The target is a histidine kinase from a Clostridiales bacterium, possibly just one domain of the full protein.

Target sequence: MPEIALHLLDLVQNSIRAGAKTVRIVIDLSAQLLLTLTLMDDGCGMDEEMAALAHSPFGTSRTTRKVGLGIPLTRESALATGGSFSLTSEPGIGTTVTASFDTRHIDCPPLGKLEDTLVSLILANPDQPEFEISLSSKDANEVLDTRQIKQTLGTVPITTPDVALWLTACLRDMTENTLGGITS

The starting design is a 70-residue minibinder: SMTARERRREAYANLLQWYRRVQFLFGVLMRMYERARGAGDEPYAEELRRVLEKIPGKLRRMRRELRRMQ

Predicted structure:
């Protein structure tokens, strides 16, 4: 199974293809070491037929053709840990995906290079969507919002190399302060 | 669910984190400005100066808000 950061990358790519203007990423590590990933977008959404296909077992050709690999692979990965998966979507409104992983389970994939994944998503999509990233654990909660960053930068692009290094440092610090107990 | 007290503590911590990040970004932009000037790239240096001159006011407003939350 791929790393959790790669699951996140795949899910965000779906949000981008859906035309989302805003993507909200929430990652929480509970005191019991349950990792919950919630992705919310305001893209085109899915009808009931497409949403039902997202709950189909990974590897069916019908599921793969209609919803791609990100949702069914993430669902199988989360369930393999004894975690959970849910998807809520409405056409014209958007999609919410929630996946939880019991990080104590032997089948739990590593978190991966989460900060690198997040930086890559932001820099590859400088104009749209905007990203709001919330990382939390028992004793820490940190938020980063590309809208606030861009408002501060004015005419300076978020892709400017020195700014990108600053962004990387911010996301690395956030990840360590909140999810450092499970980083590999 | 969070209590009102817990929400205030979280809001304070989040604003303090953002304040520190903007301070760091200000330093990054200052170094970019100095490099642009040293290279003689006056149009780029002027663009950076316009961005830089707005940041002290933003930091001052954040400091006021942080004081009000204490």
């Amino acid at each position: 199974m791929p790393e959790i950061a790669l699951h996140l990358l795949d899910l965000v790519q779906n949000s981008i293809r859906a035309g989302a203007k805003t993507v909200r990423i929430v990652i929480d590590l509970s005191a019991q070491l349950l990792l919950t990933l919630t992705l919310m977008d305001d893209g085109c959404g899915m009808d009931e037929e497409m949403a039902a296909l997202a709950h189909s077992p990974f590897g069916t050709s019908r599921t793969t053709r209609k919803v791609g690999l990100g949702i069914p692979l993430t669902r199988e990965s989360a369930l393999a840990t004894g975690g959970s998966f849910s998807l809520t979507s409405e056409p014209g409104i958007g999609t919410t995906v929630t996946a939880s992983f019991d990080t104590r389970h032997i089948d739990c994939p590593p978190l991966g290079k989460l900060e690198d994944t997040l930086v890559s998503l932001i820099l590859a999509n400088p104009d749209q969507p905007e990203f709001e990233i919330s990382l939390s654990s028992k004793d820490a909660n940190e938020v980063l919002d590309t809208r606030q960053i861009k408002q501060t930068l004015g005419t300076v692009p978020i892709t400017t190399p020195d700014v990108a290094l600053w962004l990387t440092a911010c996301l690395r610090d956030m990840t360590e302060n909140t999810l450092g107990g499970i980083t590999s | 669910s969070m209590t009102a007290r817990e929400r205030r503590r979280e809001a304070y911590a989040n604003l303090l984190q953002w304040y520190r990040r903007v301070q760091f970004l200000f330093g990054v932009l200052m170094r970019m400005y100095e490099r642009a000037r040293g290279a003689g790239d006056e149009p780029y240096a002027e663009e950076l100066r316009r961005v830089l001159e707005k940041i002290p006011g933003k930091l001052r407003r954040m400091r006021r808000e942080l004081r009000r939350m204490q």

The site combines a strand (target residues N141 to L144), a helical stretch from Q148 to L153, a loop containing T155 and V156, and another helical stretch bearing D162, W166, C170 and M174. The binder's first helix reaches from the strand across W166 to D162, while its second meets T152, L153 and T155. All structures and binding outcomes here are predictions, with no experimental measurement behind them. Each candidate is built from, and compared with, the best design so far.

What happens with Q17→L/K58→F?

Result: The candidate is predicted to bind worse. Leucine stays against target E142 but cannot make glutamine's hydrogen bond to the N141 backbone, which binder N14 now supplies. F58 rests on target T152 much as lysine did, so the extra hydrophobicity buys no new partner.

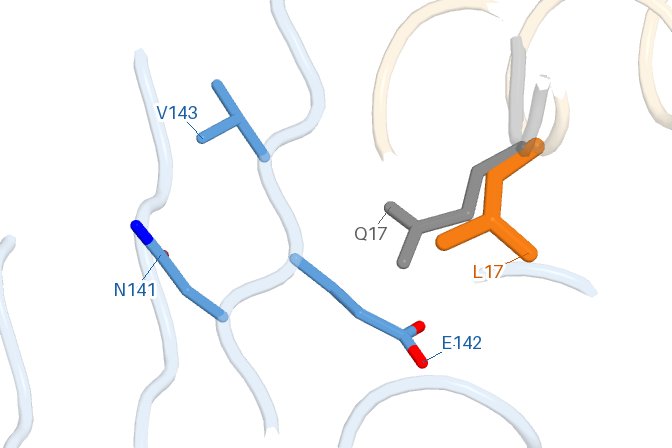
Q17→L beside target N141, E142 and V143, with the old side chain gray, the new one orange and target residues blue. These views use one predicted model apiece and draw its polar contacts as dashes; the discussion ignores those that don't recur across predictions.

How does L25→I/R35→Q fare?

Result: It comes out far behind in the prediction. Isoleucine still meets target L153 and W166, but neutral Q35 gives up the salt bridge to D162. Binder V28 also loses touch with W166, and K58 with T152. Both the missing charge and isoleucine's different branching could contribute.

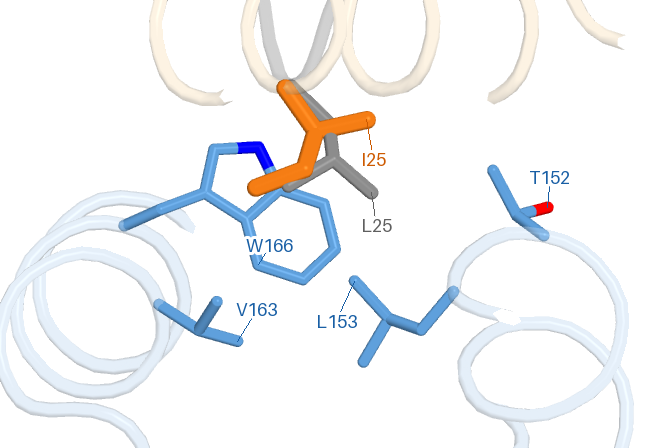
L25→I among target T152, L153, V163 and W166.

What about L25→K/L48→I/V51→I?

Result: Predicted binding is greatly diminished, and the binder cannot be placed reliably. Binder L25 and V51 both lay against target L153, while L48 only grazed V156. A charged lysine between L153 and W166 is the likeliest problem, though the isoleucines may share responsibility.

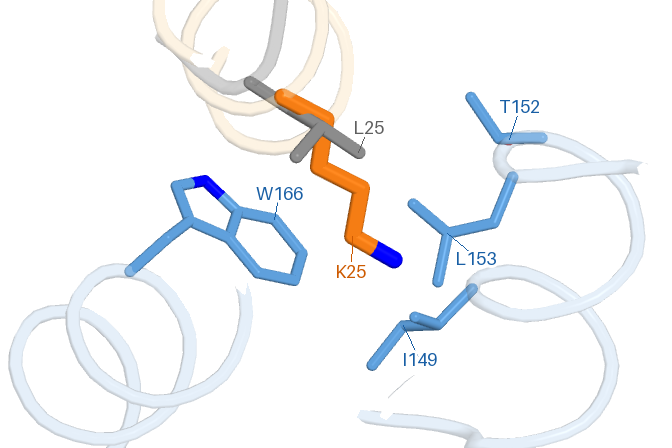
L25→K, overlaid on the earlier pose, with target I149, T152, L153 and W166.

What does R35→S/E47→D do?

Result: The pair is computed to be unfavorable. Serine cannot form the salt bridge to target D162, and the shorter aspartate loses glutamate's hydrogen bond to T155. Binder M32 gains contact with V163, while K58 leaves T152. Reach seems to matter for these polar contacts.

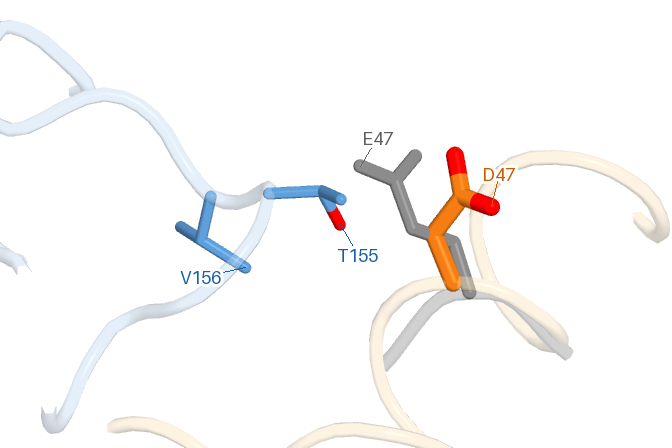
E47→D near target T155 and V156.

And R21→N/R35→H?

Result: These substitutions are predicted to impair binding severely, leaving no dependable model of the complex. Binder R21 formed a salt bridge with target E142 and lay along C170 and M174, while R35 paired with D162. Shorter, largely neutral replacements probably cannot do those jobs.

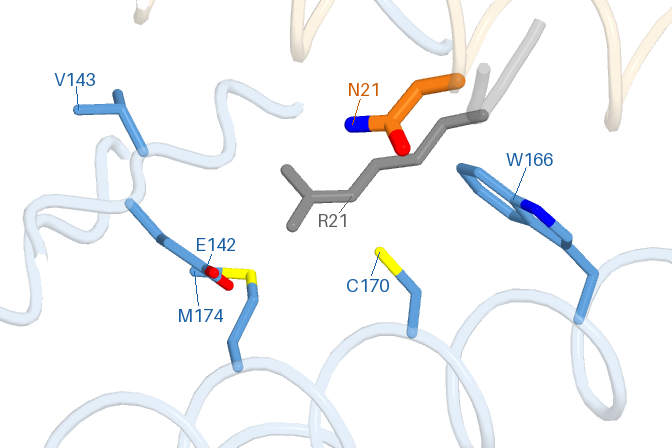
R21→N with target E142, V143, W166, C170 and M174.

Where does E10→Q/L29→H lead?

Result: The candidate is predicted to bind much worse, with its position on the target uncertain. Binder E10 hydrogen-bonded to target N141, and L29 sat at the fringe of L153 and V156. Glutamine can still hydrogen-bond, so polar histidine beside that hydrophobic patch is a plausible, unproven cause.

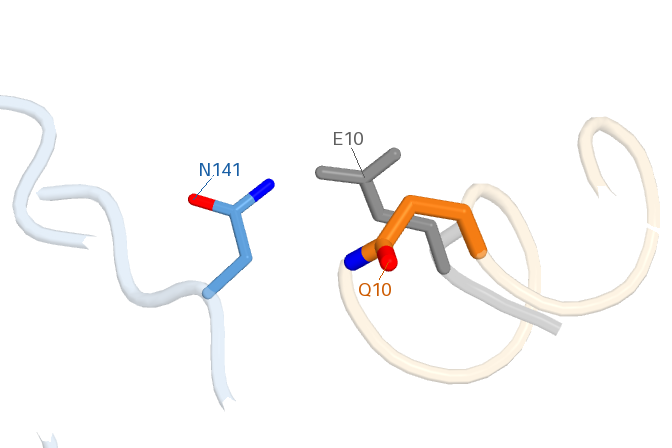
E10→Q next to target N141.

What is the effect of E10→L/K58→E?

Result: It comes out ahead in the prediction and becomes the best design so far. L10 keeps contact with target N141 without the hydrogen bond, which suggests that bond is dispensable. E58 only brushes T152. The contacts don't explain the gain, and neither substitution can be credited alone.

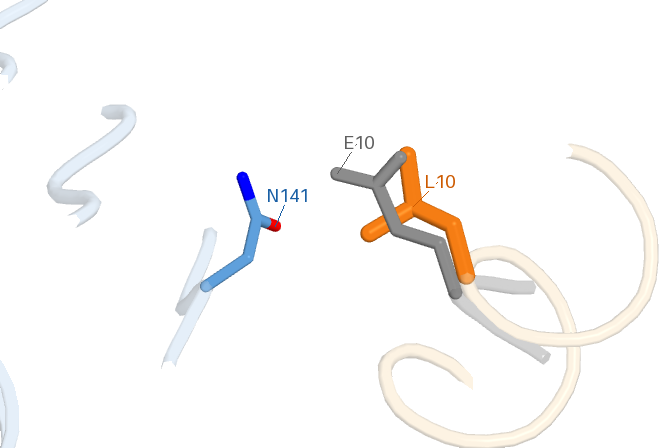
E10→L next to target N141.

How about R7→E/F26→Y/Y33→E?

Result: The trio is predicted to improve binding, and all three are carried forward. None of these binder positions holds a lasting contact with the target before or after. The added negative charge or more polar surface might help indirectly.

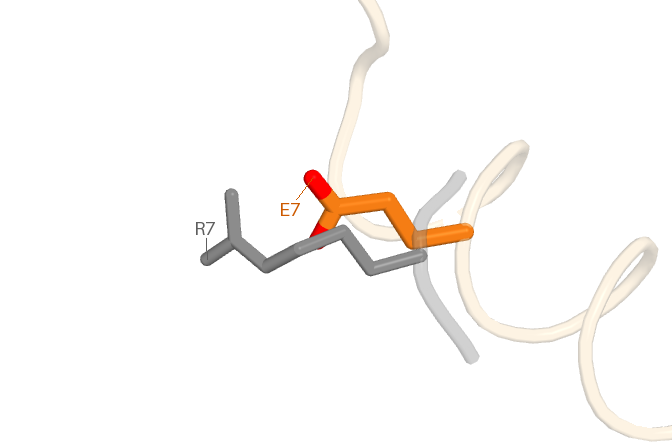
R7→E, with no target residue close enough to be drawn.

What follows from Q17→N/W18→Q/R21→Y?

Result: This candidate falls behind in the prediction. N17 hydrogen-bonds to target E142 instead of the N141 backbone, and Q18 gives up tryptophan's packing against Q148 and I149. Y21 keeps contact with C170 and M174 and hydrogen-bonds to E142 and D173, but arginine's salt bridge is gone. The new contacts, including binder N14 with V143 and F24 with A169, apparently fail to compensate.

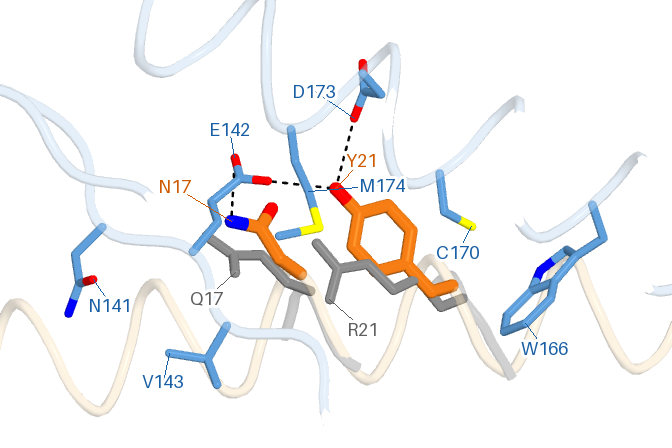
R21→Y and Q17→N with target N141, E142, V143, W166, C170, D173 and M174.

What does N14→F/W18→F bring?

Result: Predicted binding is essentially unchanged, so the pair is not kept. F14 lies along target N141, E142 and V143, which asparagine only skimmed. The smaller ring at 18 keeps Q148 but loses I149. A gain and a loss may be cancelling.

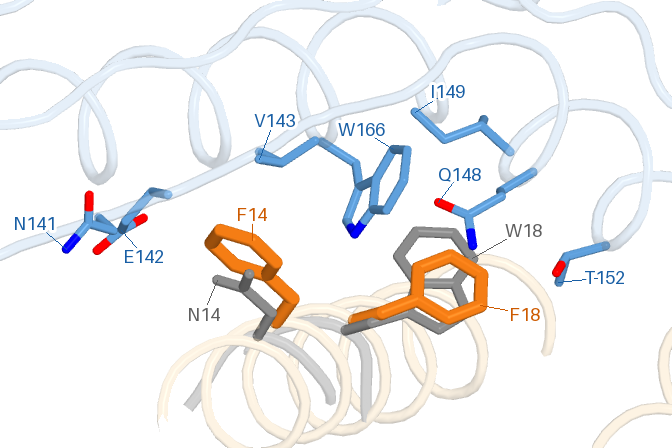
W18→F and N14→F with target N141, E142, V143, Q148, I149, T152 and W166.

How does L25→K/E47→W/E58→F turn out?

Result: It is computed to be strongly unfavorable, and no trustworthy binding arrangement emerges. Lysine again replaces the leucine against target L153 and W166, while tryptophan removes the glutamate that bonded to T155. Position 58 was making little contact, so the other two are the stronger suspects.

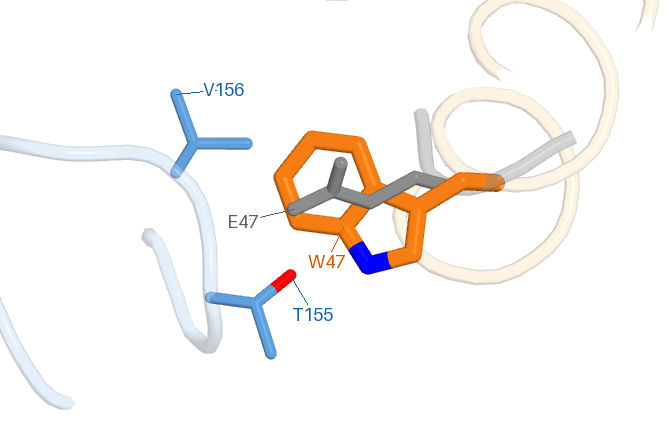
E47→W, overlaid on the earlier pose, near target T155 and V156.

What happens with E47→S/V51→H?

Result: The candidate is predicted to bind far worse. S47 scarcely reaches target T155. H51 takes over hydrogen bonding there and touches G154 and V156, but abandons valine's contact with L153. Binder W18 gains W166, and L25 gains T152. New contacts need not mean a better fit, and the lost hydrophobic pairing may matter more.

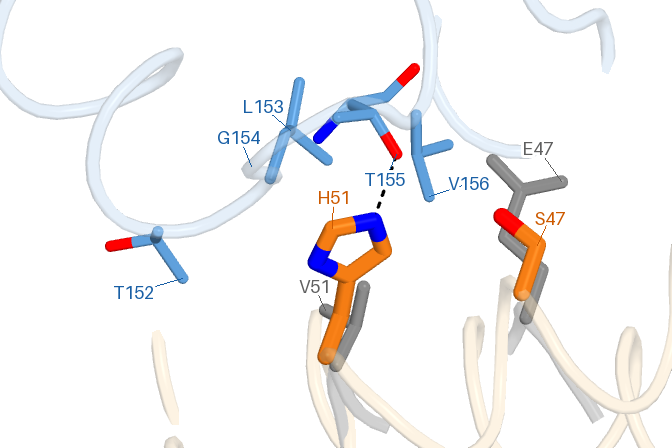
V51→H and E47→S with target T152, L153, G154, T155 and V156.

What about N14→F/F24→V/E58→K?

Result: This combination is predicted to boost binding and becomes the best design so far. F14 again covers target N141 to V143, this time with binder W18 intact. The smaller V24 still meets W166, and the restored K58 regains T152. Better strand coverage is an appealing explanation, but no candidate isolates it.

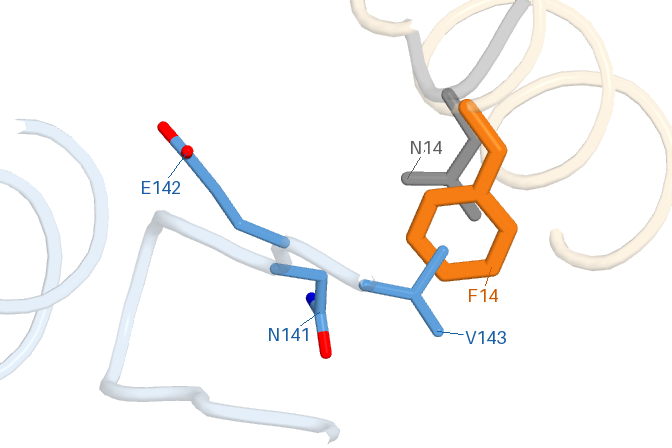
N14→F along target N141, E142 and V143.

How does L10→R/L25→D/E47→F compare?

Result: It lands far behind in the prediction, without a credible placement. Arginine replaces the leucine beside target N141, and phenylalanine cannot hydrogen-bond to T155. Aspartate brings a charge to the L153 and W166 patch, where shedding its water would probably be costly.

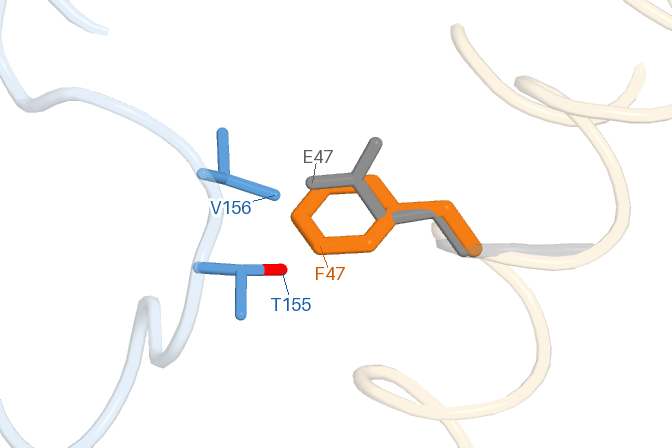
E47→F, overlaid on the earlier pose, near target T155 and V156.

And L25→W/R35→L/Y44→H?

Result: Binding is predicted to be much impaired, and the binder's orientation is unresolved. Tryptophan may be too bulky for leucine's place against target L153 and W166, and L35 cannot pair with D162. Binder Y44 had only glancing contact with T160.

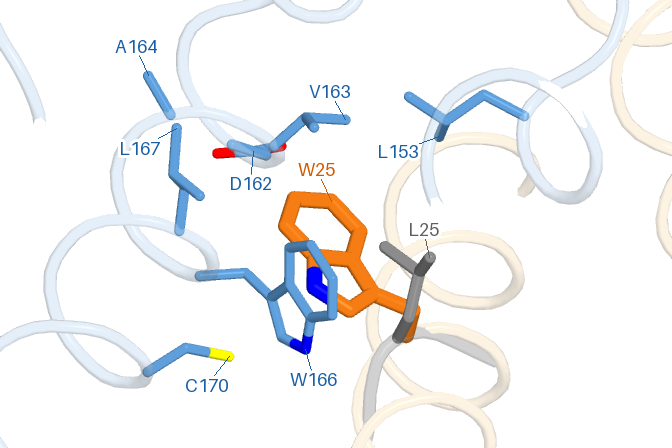
L25→W, overlaid on the earlier pose, with target L153, D162, V163, W166 and C170.

The best design overall carries R7→E/E10→L/N14→F/F24→V/F26→Y/Y33→E, with position 58 back to lysine. It is predicted to bind far better than the start, with a confidently modelled interface.

Final sequence: SMTAREERRLAYAFLLQWYRRVQVLYGVLMRMEERARGAGDEPYAEELRRVLEKIPGKLRRMRRELRRMQ

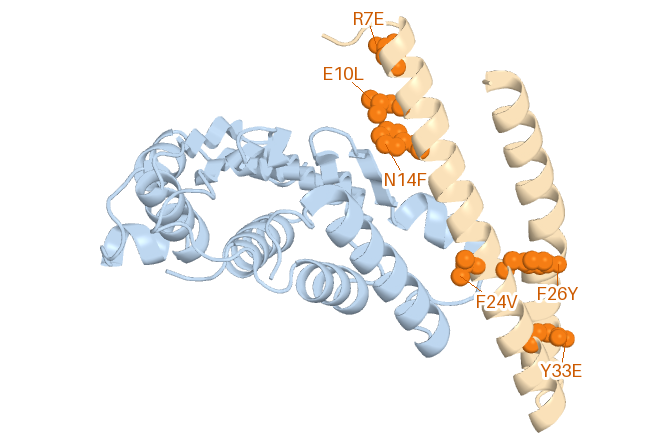
The final complex, target pale blue and binder pale orange, with side chains that differ from the start as orange spheres.

The predictions favor a hydrophobic center flanked by long polar side chains, although substitutions always came in groups, so each position's role is inferred. Binder L25 fits against target L153 and W166, supported by V51 on L153 and W18 on Q148 and I149. Valine suffices at position 24 against W166. Around this center, R21 and R35 pair with target E142 and D162, E47 hydrogen-bonds to T155, and Q17 to the N141 backbone. Along the target strand, the best design places nonpolar L10 and F14.

The predictions argue against charge or a different shape at binder position 25, histidine at 29 or 51, removing either salt-bridging arginine, and shortening E47 or making it aromatic.